Interviewer: We start with a 117-residue nanobody against a cyclic nucleotide-binding domain-containing protein from Capnocytophaga.

The target is: MLLNYFSSLTPLTEKESALIDSLFVERTFRKRETLWQEGDPCKYFYFVEEGCLKLYKVDDKGGEHIFQFATENHWLTDMRSFQEKTPSLLTAEALEETSTRAITLENLNRLYEEIPALNLVFRKLSERNQQVLQDRILELLSGSAQDCYVSFSKHYPQLIHRLPQTQIAAFLGITPEFFSKMKAQLLRQ

The starting design is: EVQLVESGGGLVQTGGSLRLSCTASGSTFNFNVMGWYRQVPGTQYELVAGILSDGLAVYEDSVKGRFTISRDNAKNTLYLQMNSLKPEDTGMYYCAGRSRDSNTASWGQGTQVTVSS

Co-folded model of the target and the binder:
């Protein structure tokens, strides 16, 4: 629940909770439905209440590159497209039936003005996301695909059994065929 | 197998600029992540900057605001624009990238950057 997410991070009055609930709209998506496509602006910042989303790009050879998964209590957007109102370079898609609470930039700015404590909440979220990106780039360049898989397993244990193996491979930046070979080798160790 | 070749290194005075290039030869430029490392002899490699295929980039704190990483997929080229160079930026600079078919990153042979006082 969206309000439980915020109240776990900062105290909220009943009036503040009602404002949050009024400015976030419900958005639901069927499996494989896109939230937006590459070339379209991303109009919302999405909070996942139930389900799973991916943020990805397809290269010229049909290879999928997944940059983020978002499942329950996680956020998803293309921040540059959302804030600058420019076309997104990425596509967002539901991997299963997904329910979200979504907010426009304008209404998010109203929340910052009316509930100043939310500035700290979203600043901490942004700082954490930047650290995750830095760690991921370091692992991809300095480590092995096996190290990246072990790291994924530790950080997203609920997703290992929930996601298709081809989607995990796309997140790790390897082909499904290489992923299968890599996992077979790990089991023999 | 993709071969990475760096160029653009050289001798420059403090406060100067250099632009490093890294070109992939032999096959497609399908790296999901690329980056620049540097090393002063006798030290460990340091990630200077990294970039994902969508253009999201990270920088080592000491170069943030002075260096810019970019990639041009059409030209199979990774760039590092280095401005306001300091003597402590002196080192061998390596291009690295990891393709989807590899367990580990591919590395170039390096290009020397020397910043004089």
């Amino acid at each position: 629940m969206l309000l439980n997410y915020f109240s776990s991070l900062t105290p909220l009055t009943e009036k503040e909770s009602a404002l949050i609930d009024s400015l976030f709209v419900e958005r639901t998506f069927r499996k494989r439905e896109t939230l937006w496509q590459e070339g379209d602006p991303c109009k919302y910042f999405y909070f996942v209440e139930e389900g799973c989303l991916k943020l990805y790009k397809v290269d010229d050879k049909g290879g999928e590159h997944i940059f983020q998964f978002a499942t329950e209590n996680h956020w998803l957007t293309d921040m540059r497209s959302f804030q600058e109102k420019t076309p997104s370079l990425l596509t967002a898609e539901a991997l299963e039936e997904t329910s979200t609470r979504a907010i426009t930039l304008e209404n998010l700015n109203r929340l910052y003005e009316e509930i100043p404590a939310l500035n700290l909440v979203f600043r901490k979220l942004s700082e954490r996301n930047q650290q995750v990106l830095q760690d991921r780039i370091l692992e991809l360049l300095s480590g092995s695909a096996q190290d990246c898989y072990v790291s994924f397993s530790k950080h997203y244990p609920q997703l290992i059994h929930r996601l298709p193996q081809t989607q995990i491979a796309a997140f790790l930046g390897i082909t499904p065929e290489f992923f299968s070979k890599m996992k077979a080798q790990l089991l023999r160790q | 197998e993709v071969q990475l070749v760096e160029s653009g290194g050289g001798l420059v005075q403090t406060g100067g600029s250099l632009r490093l290039s890294c070109t992939a030869s032999g096959s497609t430029f399908n790296f999901n992540v690329m980056g620049w490392y540097r090393q002063v002899p006798g030290t460990q490699y340091e990630l200077v900057a990294g970039i994902l295929s969508d253009g999201l980039a990270v920088y080592e704190d000491s170069v943030k605001g002075r260096f810019t990483i970019s990639r041009d997929n059409a030209k199979n080229t990774l760039y590092l624009q280095m401005n306001s160079l300091k003597p402590e930026d002196t080192g061998m600079y390596y291009c690295a990238g990891r393709s989807r078919d590899s367990n580990t990153a591919s590395w170039g042979q390096g290009t020397q950057v020397t910043v004089s006082s």

How does it sit?

Designer: All structures and binding outcomes here are computed predictions, not measurements. Numbering runs sequentially along each chain, without an antibody scheme. Binder V33 in CDR1, L52, L56 and V58 in CDR2, and framework Y37 and L47 cover a largely hydrophobic helical stretch, target L133 to L141. CDR2 also reaches target F67, while CDR3 lies against the target loops around S144 and G173.

Interviewer: Do M34F and L52V give this binder better affinity than the starting design has?

Designer: No, poorer predicted affinity. Binder M34 only grazes target L141, but L52 rests against target F67, L133 and I137. Valine may be too short for that patch, or phenylalanine too bulky at 34. The variant has no reliable modeled placement, so the cause stays open and the start remains the running best.

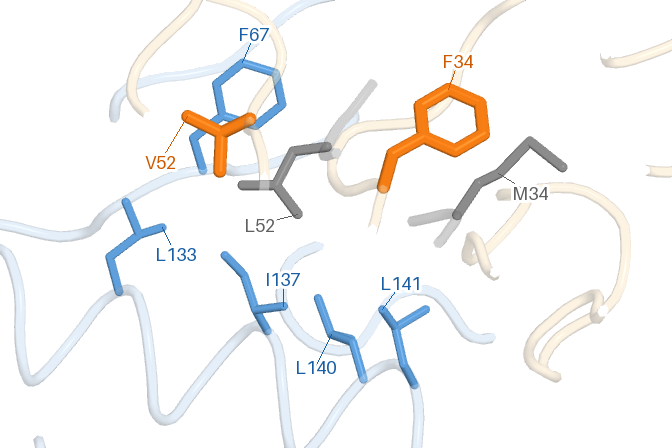
L52V and M34F near target F67, I137 and L141, with old side chains gray, new ones orange and target residues blue. The close-ups each come from a single predicted structure, whose polar contacts are dashed; the description keeps to bonds found in a majority of the models.

Interviewer: Do Y59L and T104R make the binder stickier?

Designer: Yes, stickier in the prediction, and both carry forward. In CDR2, position 59 loses a faint touch on target Q134. In CDR3, arginine lies against target S144 just as threonine does. These contacts don't explain the gain.

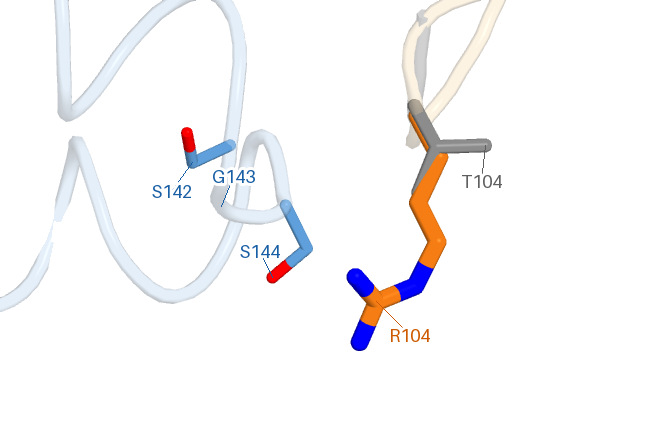
T104R beside target S142, G143 and S144.

Interviewer: What's the binding verdict on N30D with D54Y?

Designer: Favorable: stronger predicted binding, so both join the running best. In CDR1, position 30 gives up a marginal contact with target H65. In CDR2, D54 meets target F67 and L90, whereas tyrosine meets K57, H65 and F67. Binder L56 also gains contact with F67. An aromatic ring plausibly suits those neighboring rings better than a small acid, though neither mutation is isolated.

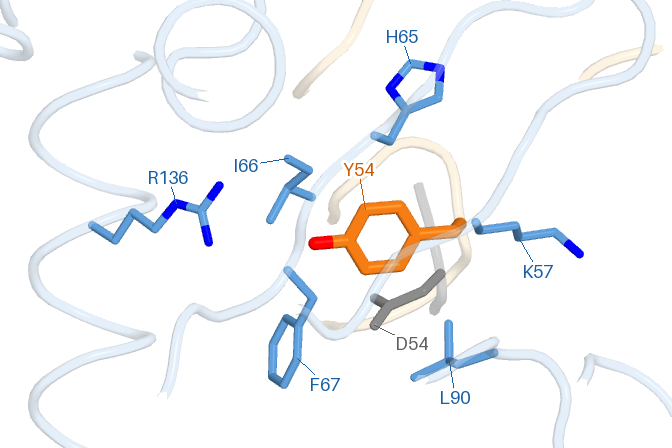
D54Y among target K57, H65, F67 and L90.

Interviewer: Judge the R98M, R104S variant: does binding drop?

Designer: Yes, predicted binding drops sharply. Binder R98 in CDR3 hydrogen-bonds to the target backbone at L140 and L172, which a methionine side chain cannot do. That may matter, as may shortening R104 beside target S144, but the variant's placement is too uncertain to show new contacts.

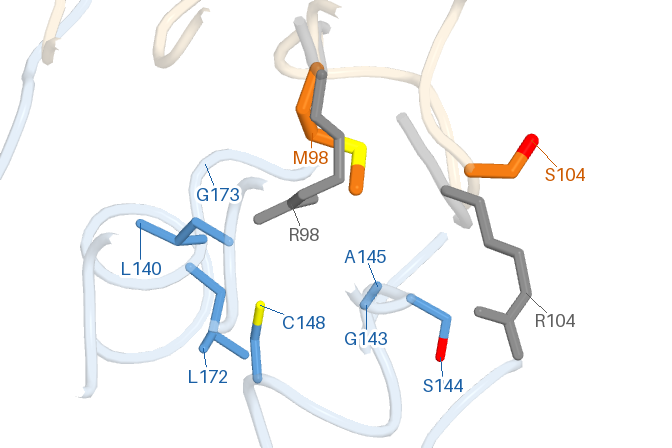
R98M and R104S near target L140, S144 and L172.

Interviewer: Does R100M with R104S give better affinity than the running best has?

Designer: No, poorer modeled affinity. At CDR3 position 100, methionine keeps arginine's contacts with target H65, G173 and I174, and the backbone hydrogen bond to T175. Serine at 104 leaves target S144 and only brushes G143. Either that lost contact or the removal of two positive charges could contribute.

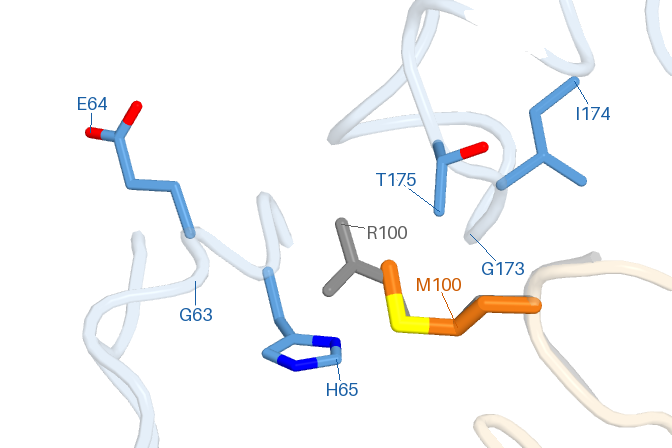
R100M beside target H65, G173, I174 and T175.

Interviewer: Do N32Y and N103A make it stickier?

Designer: Yes, it is predicted to be much stickier, and both mutations enter the running best. Binder N32 in CDR1 hydrogen-bonds to target H65 and touches G173. Tyrosine nestles among target H65, F67, L140 and G173, hydrogen-bonding to R136 and the backbone of I66 and F171. Binder S53 now bonds to H65. In CDR3, alanine keeps the backbone-to-backbone bond with target A145, but loses a second bond there and contacts with S144 and F178. Tyrosine filling a partly hydrophobic, partly polar pocket is an appealing explanation, but alanine's share is unknown.

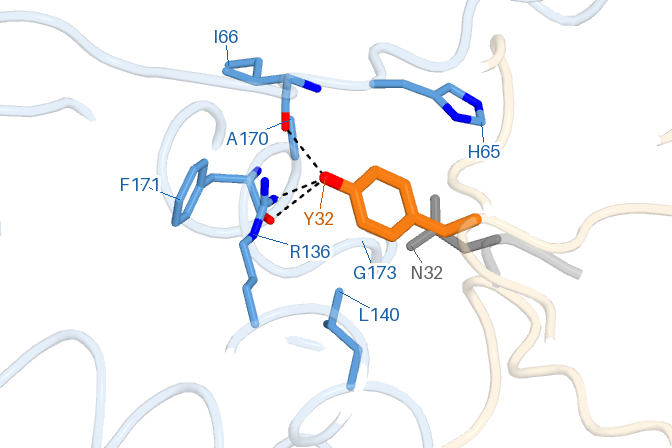
N32Y among target H65, I66, R136, L140 and F171.

Interviewer: What's the verdict on Y54D with R104L?

Designer: Unfavorable: much weaker predicted binding. Leucine at 104 still meets target S144. Aspartate at 54 keeps target F67 but trades K57 and H65 for L90, and binder L56 comes off F67. This reverses the contacts gained with tyrosine, although losing arginine may also count.

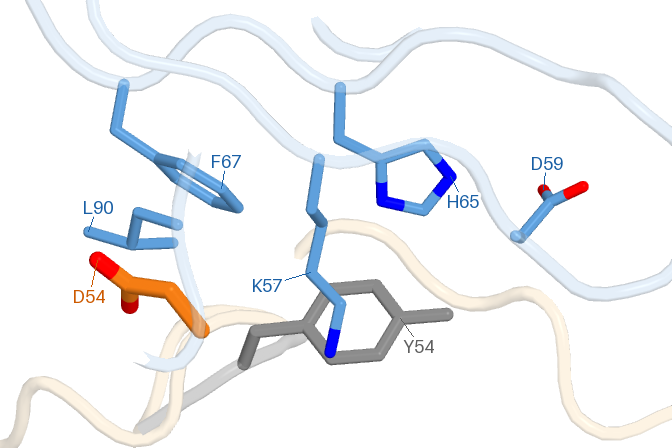
Y54D near target K57, H65, F67 and L90.

Interviewer: Judge Y54V with S102M: does binding drop?

Designer: Yes, it drops in the model. Valine keeps target K57 and F67 and adds L90, but misses H65, suggesting that a small hydrophobic group cannot fully replace the ring. In CDR3, S102 skims target A145, I174 and F178, and methionine skims only the latter two.

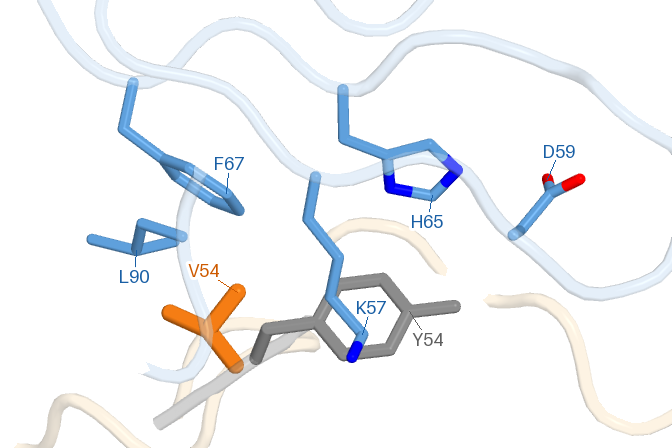
Y54V near target K57, H65, F67 and L90.

Interviewer: Do V33I and A96P improve affinity over the running best?

Designer: No, computed affinity is far poorer. Position 33 still covers target I137, L140 and L141, and position 96 still grazes L141. Elsewhere, contacts shift: binder Y54 loses target H65, and binder L56 loses target F67. Extra bulk at 33, or proline at the base of CDR3, may alter how the nanobody sits.

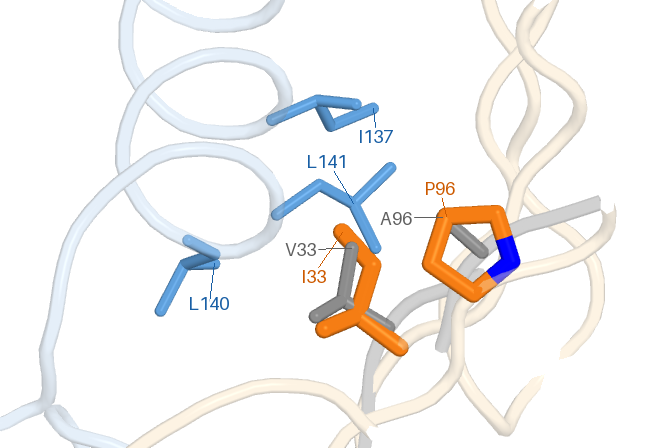
V33I and A96P beside target I137, L140 and L141.

Interviewer: Is the binder stickier with Y54F and R100K?

Designer: No, far less sticky by prediction. Phenylalanine keeps tyrosine's partners and adds target D59. Lysine retains target G173, I174 and the backbone bond to T175, but loses arginine's packing against G63 and T175 and its hydrogen bond to the E64 backbone. Binder Y32 also loses target F67. Arginine's broad, branched tip may fit these loops better, though the missing hydroxyl at 54 could matter too.

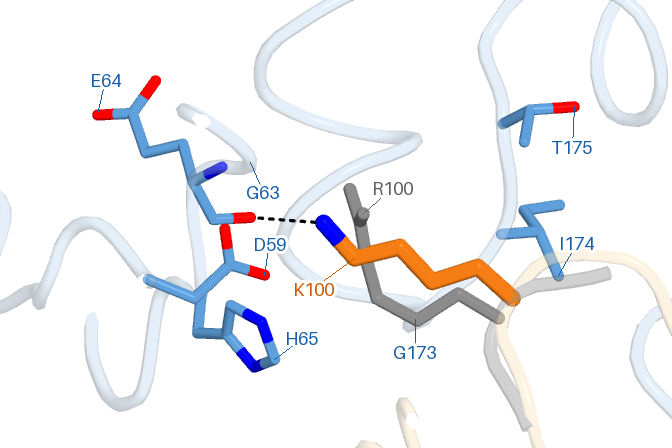
R100K among target G63, E64, G173, I174 and T175.

Interviewer: What's the binding verdict on A103P with R104Q?

Designer: Unfavorable: much weaker modeled binding. The backbone bond to target A145 and the contact with S144 both survive. However, binder R98 exchanges its bond to target L172 for one to G143, binder S53 loses its bond to target H65, and binder D101 gains one to target T175. Proline's rigidity may be reshaping CDR3, but glutamine's effect is inseparable here.

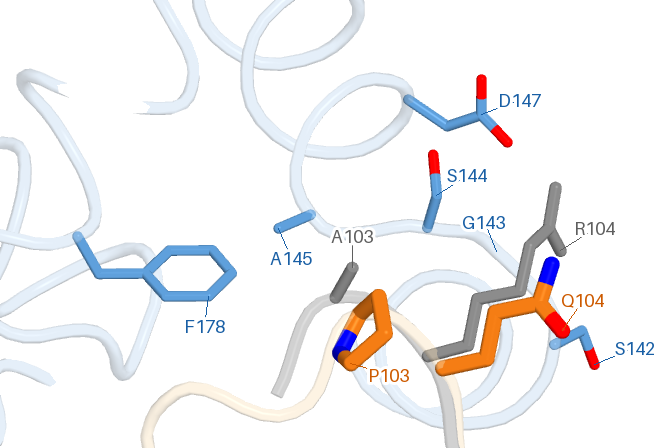
A103P and R104Q near target G143, S144 and A145.

Interviewer: Judge A96E with S102Y: does binding fall?

Designer: Yes, it is predicted to fall steeply. Both original residues are small and scarcely reach the target. A charge near hydrophobic target L141 could be costly, as could a large ring near I174 and F178. With no dependable pose for the variant, these remain guesses.

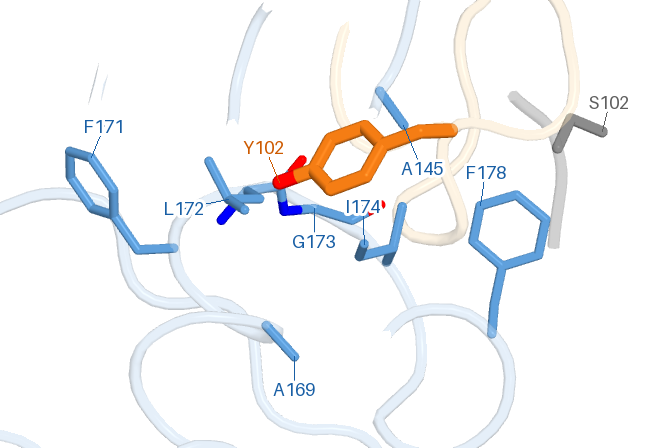
S102Y, with the variant laid onto the earlier design's pose, near target A145, I174 and F178.

Interviewer: Do Y32I and S53N give better affinity than the running best has?

Designer: No, far poorer predicted affinity. Isoleucine retains target H65 and G173, but loses F67, L140 and all of tyrosine's hydrogen bonds. In CDR2, asparagine merely brushes target H65 and F67, where serine bonds to H65. Binder R100 also loses its backbone bond to target T175. The pair appears to dismantle a polar network.

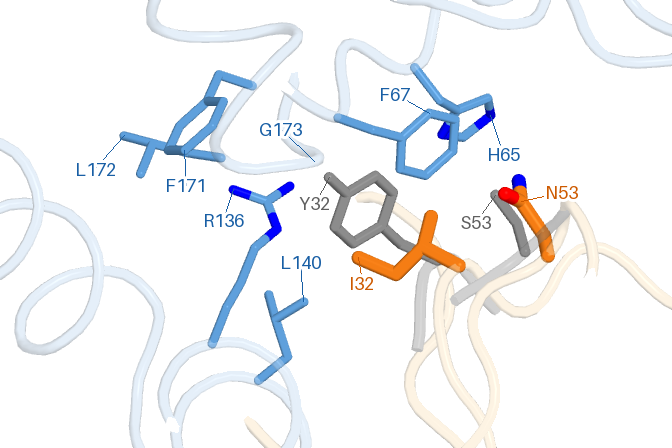
Y32I and S53N near target H65, F67, R136 and L140.

Interviewer: Do L52I and S53E make it stickier?

Designer: No, much less sticky in the model. Isoleucine contacts target F67 and I137 as leucine does. Glutamate keeps the hydrogen bond to target H65 but brings negative charge close to D59, and binder Y32 loses target F67. Repulsion is a plausible cost, and the altered branching at 52 may add to it.

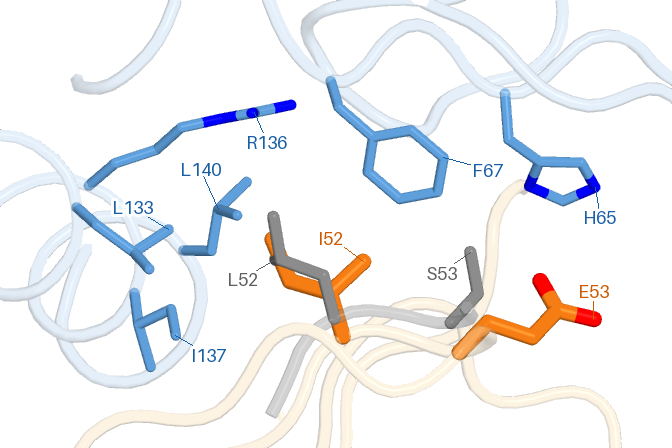
L52I and S53E beside target H65, F67 and I137.

Interviewer: What's the verdict on S99Q with R104K?

Designer: Unfavorable: much weaker computed binding. CDR3 position 99 hardly touches target G173 either way. Lysine at 104 loses target S144 and finds no consistent partner, hinting that positive charge alone is insufficient. Binder R98 picks up S144, but binder Y32 loses target F67 and binder S53 its bond to target H65. Either mutation could cause those shifts.

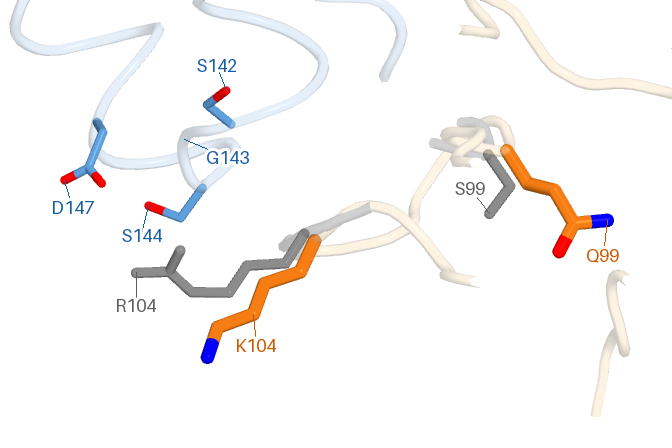
R104K and S99Q with target S142, G143, S144 and D147.

Interviewer: Judge the Y32L, S102W variant: does binding drop?

Designer: Yes, predicted binding drops a long way. Leucine reaches target H65 and L140, but loses F67, G173 and tyrosine's hydrogen bonds. Tryptophan at 102, despite its size, only grazes target I174. As in the Y32I trial, hydrophobicity alone seems inadequate for the pocket, though again there is a second mutation.

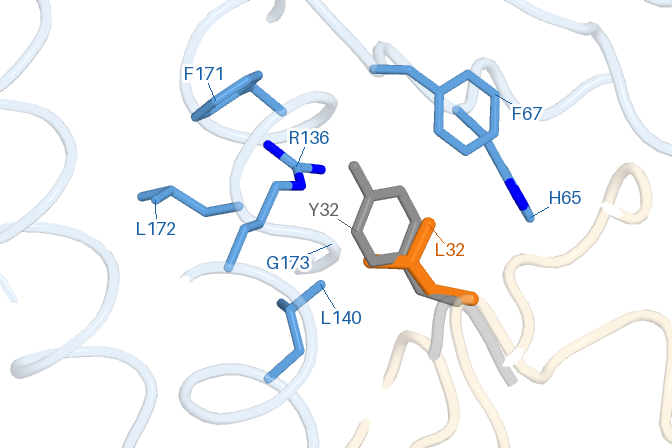
Y32L among target H65, F67, R136 and L140.

Interviewer: Do S102D and A103R improve affinity?

Designer: No, expected affinity is far poorer. Aspartate loses serine's faint contacts. Arginine reaches target F178 but gives up the backbone bond to A145, and binder R100 loses its backbone bond to target T175. The new contact apparently cannot make up for loosening CDR3 at both points.

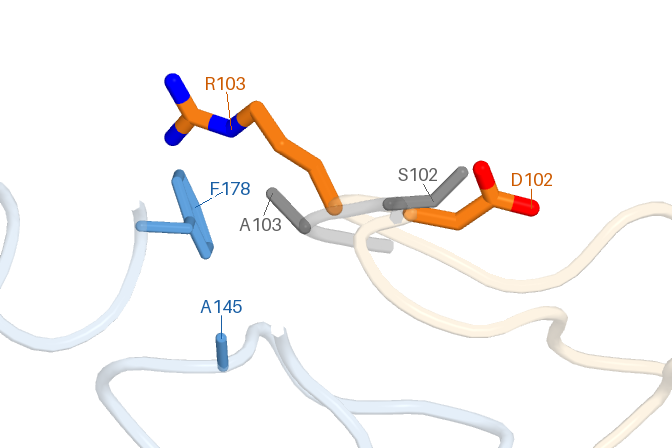
A103R and S102D near target A145 and F178.

Interviewer: Do T28K and A105L make the binder stickier?

Designer: No, it is predicted to be far less sticky. In CDR1, lysine turns a glancing contact with target K61 into a fuller one, and binder D30 gains a salt bridge to K61. In CDR3, leucine meets target L141 as alanine does. However, binder Y37 switches its hydrogen bond from target S142 to the L141 backbone, while binder Y54 and L56 lose target H65 and F67, respectively. Those disturbances may outweigh the gains.

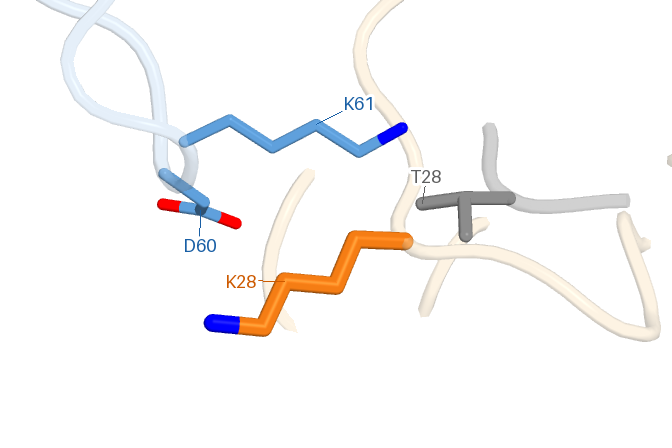
T28K beside target D60 and K61.

Interviewer: Which design is best overall?

Designer: The one from the N32Y and N103A trial, which also carries N30D, D54Y, Y59L and T104R. It is predicted to bind far better than the start, with a confidently modeled interface.

Its sequence is: EVQLVESGGGLVQTGGSLRLSCTASGSTFDFYVMGWYRQVPGTQYELVAGILSYGLAVLEDSVKGRFTISRDNAKNTLYLQMNSLKPEDTGMYYCAGRSRDSARASWGQGTQVTVSS

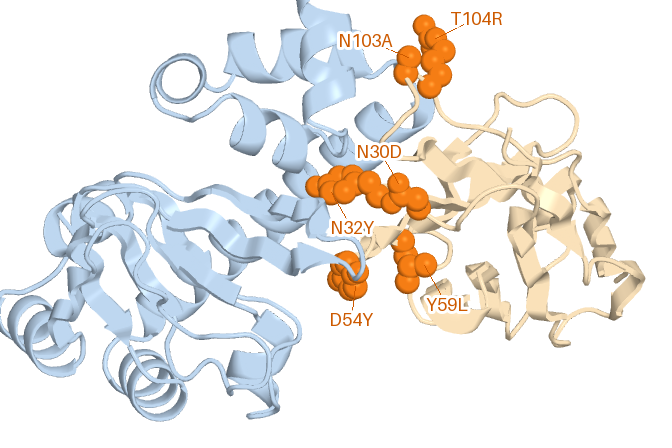
The whole final complex, with the target pale blue, the binder pale orange and side chains that differ from the start as orange spheres.

Interviewer: What does this target want from a binder?

Designer: Since mutations come in pairs, single-position preferences are inferences. The predictions favor hydrophobic cover of the target's L133 to L141 stretch by binder V33, Y37, L47, L52, V58 and A105. They favor tyrosine at 32, supplying both a ring and hydrogen bonds, another tyrosine at 54 against target K57, H65 and F67, and a small, neutral serine at 53 bonding to H65.

In CDR3, they favor arginines at 98 and 100 to engage the target backbone, arginine at 104 beside target S144, and alanine at 103 with its backbone bond to target A145 intact. They disfavor variants with bulkier residues at 96, 99, 102 or 105, proline at 96 or 103, or another acid near target D59, where binder D30 already sits. Even conservative swaps, such as lysine for arginine, appear only in designs with weaker predicted binding.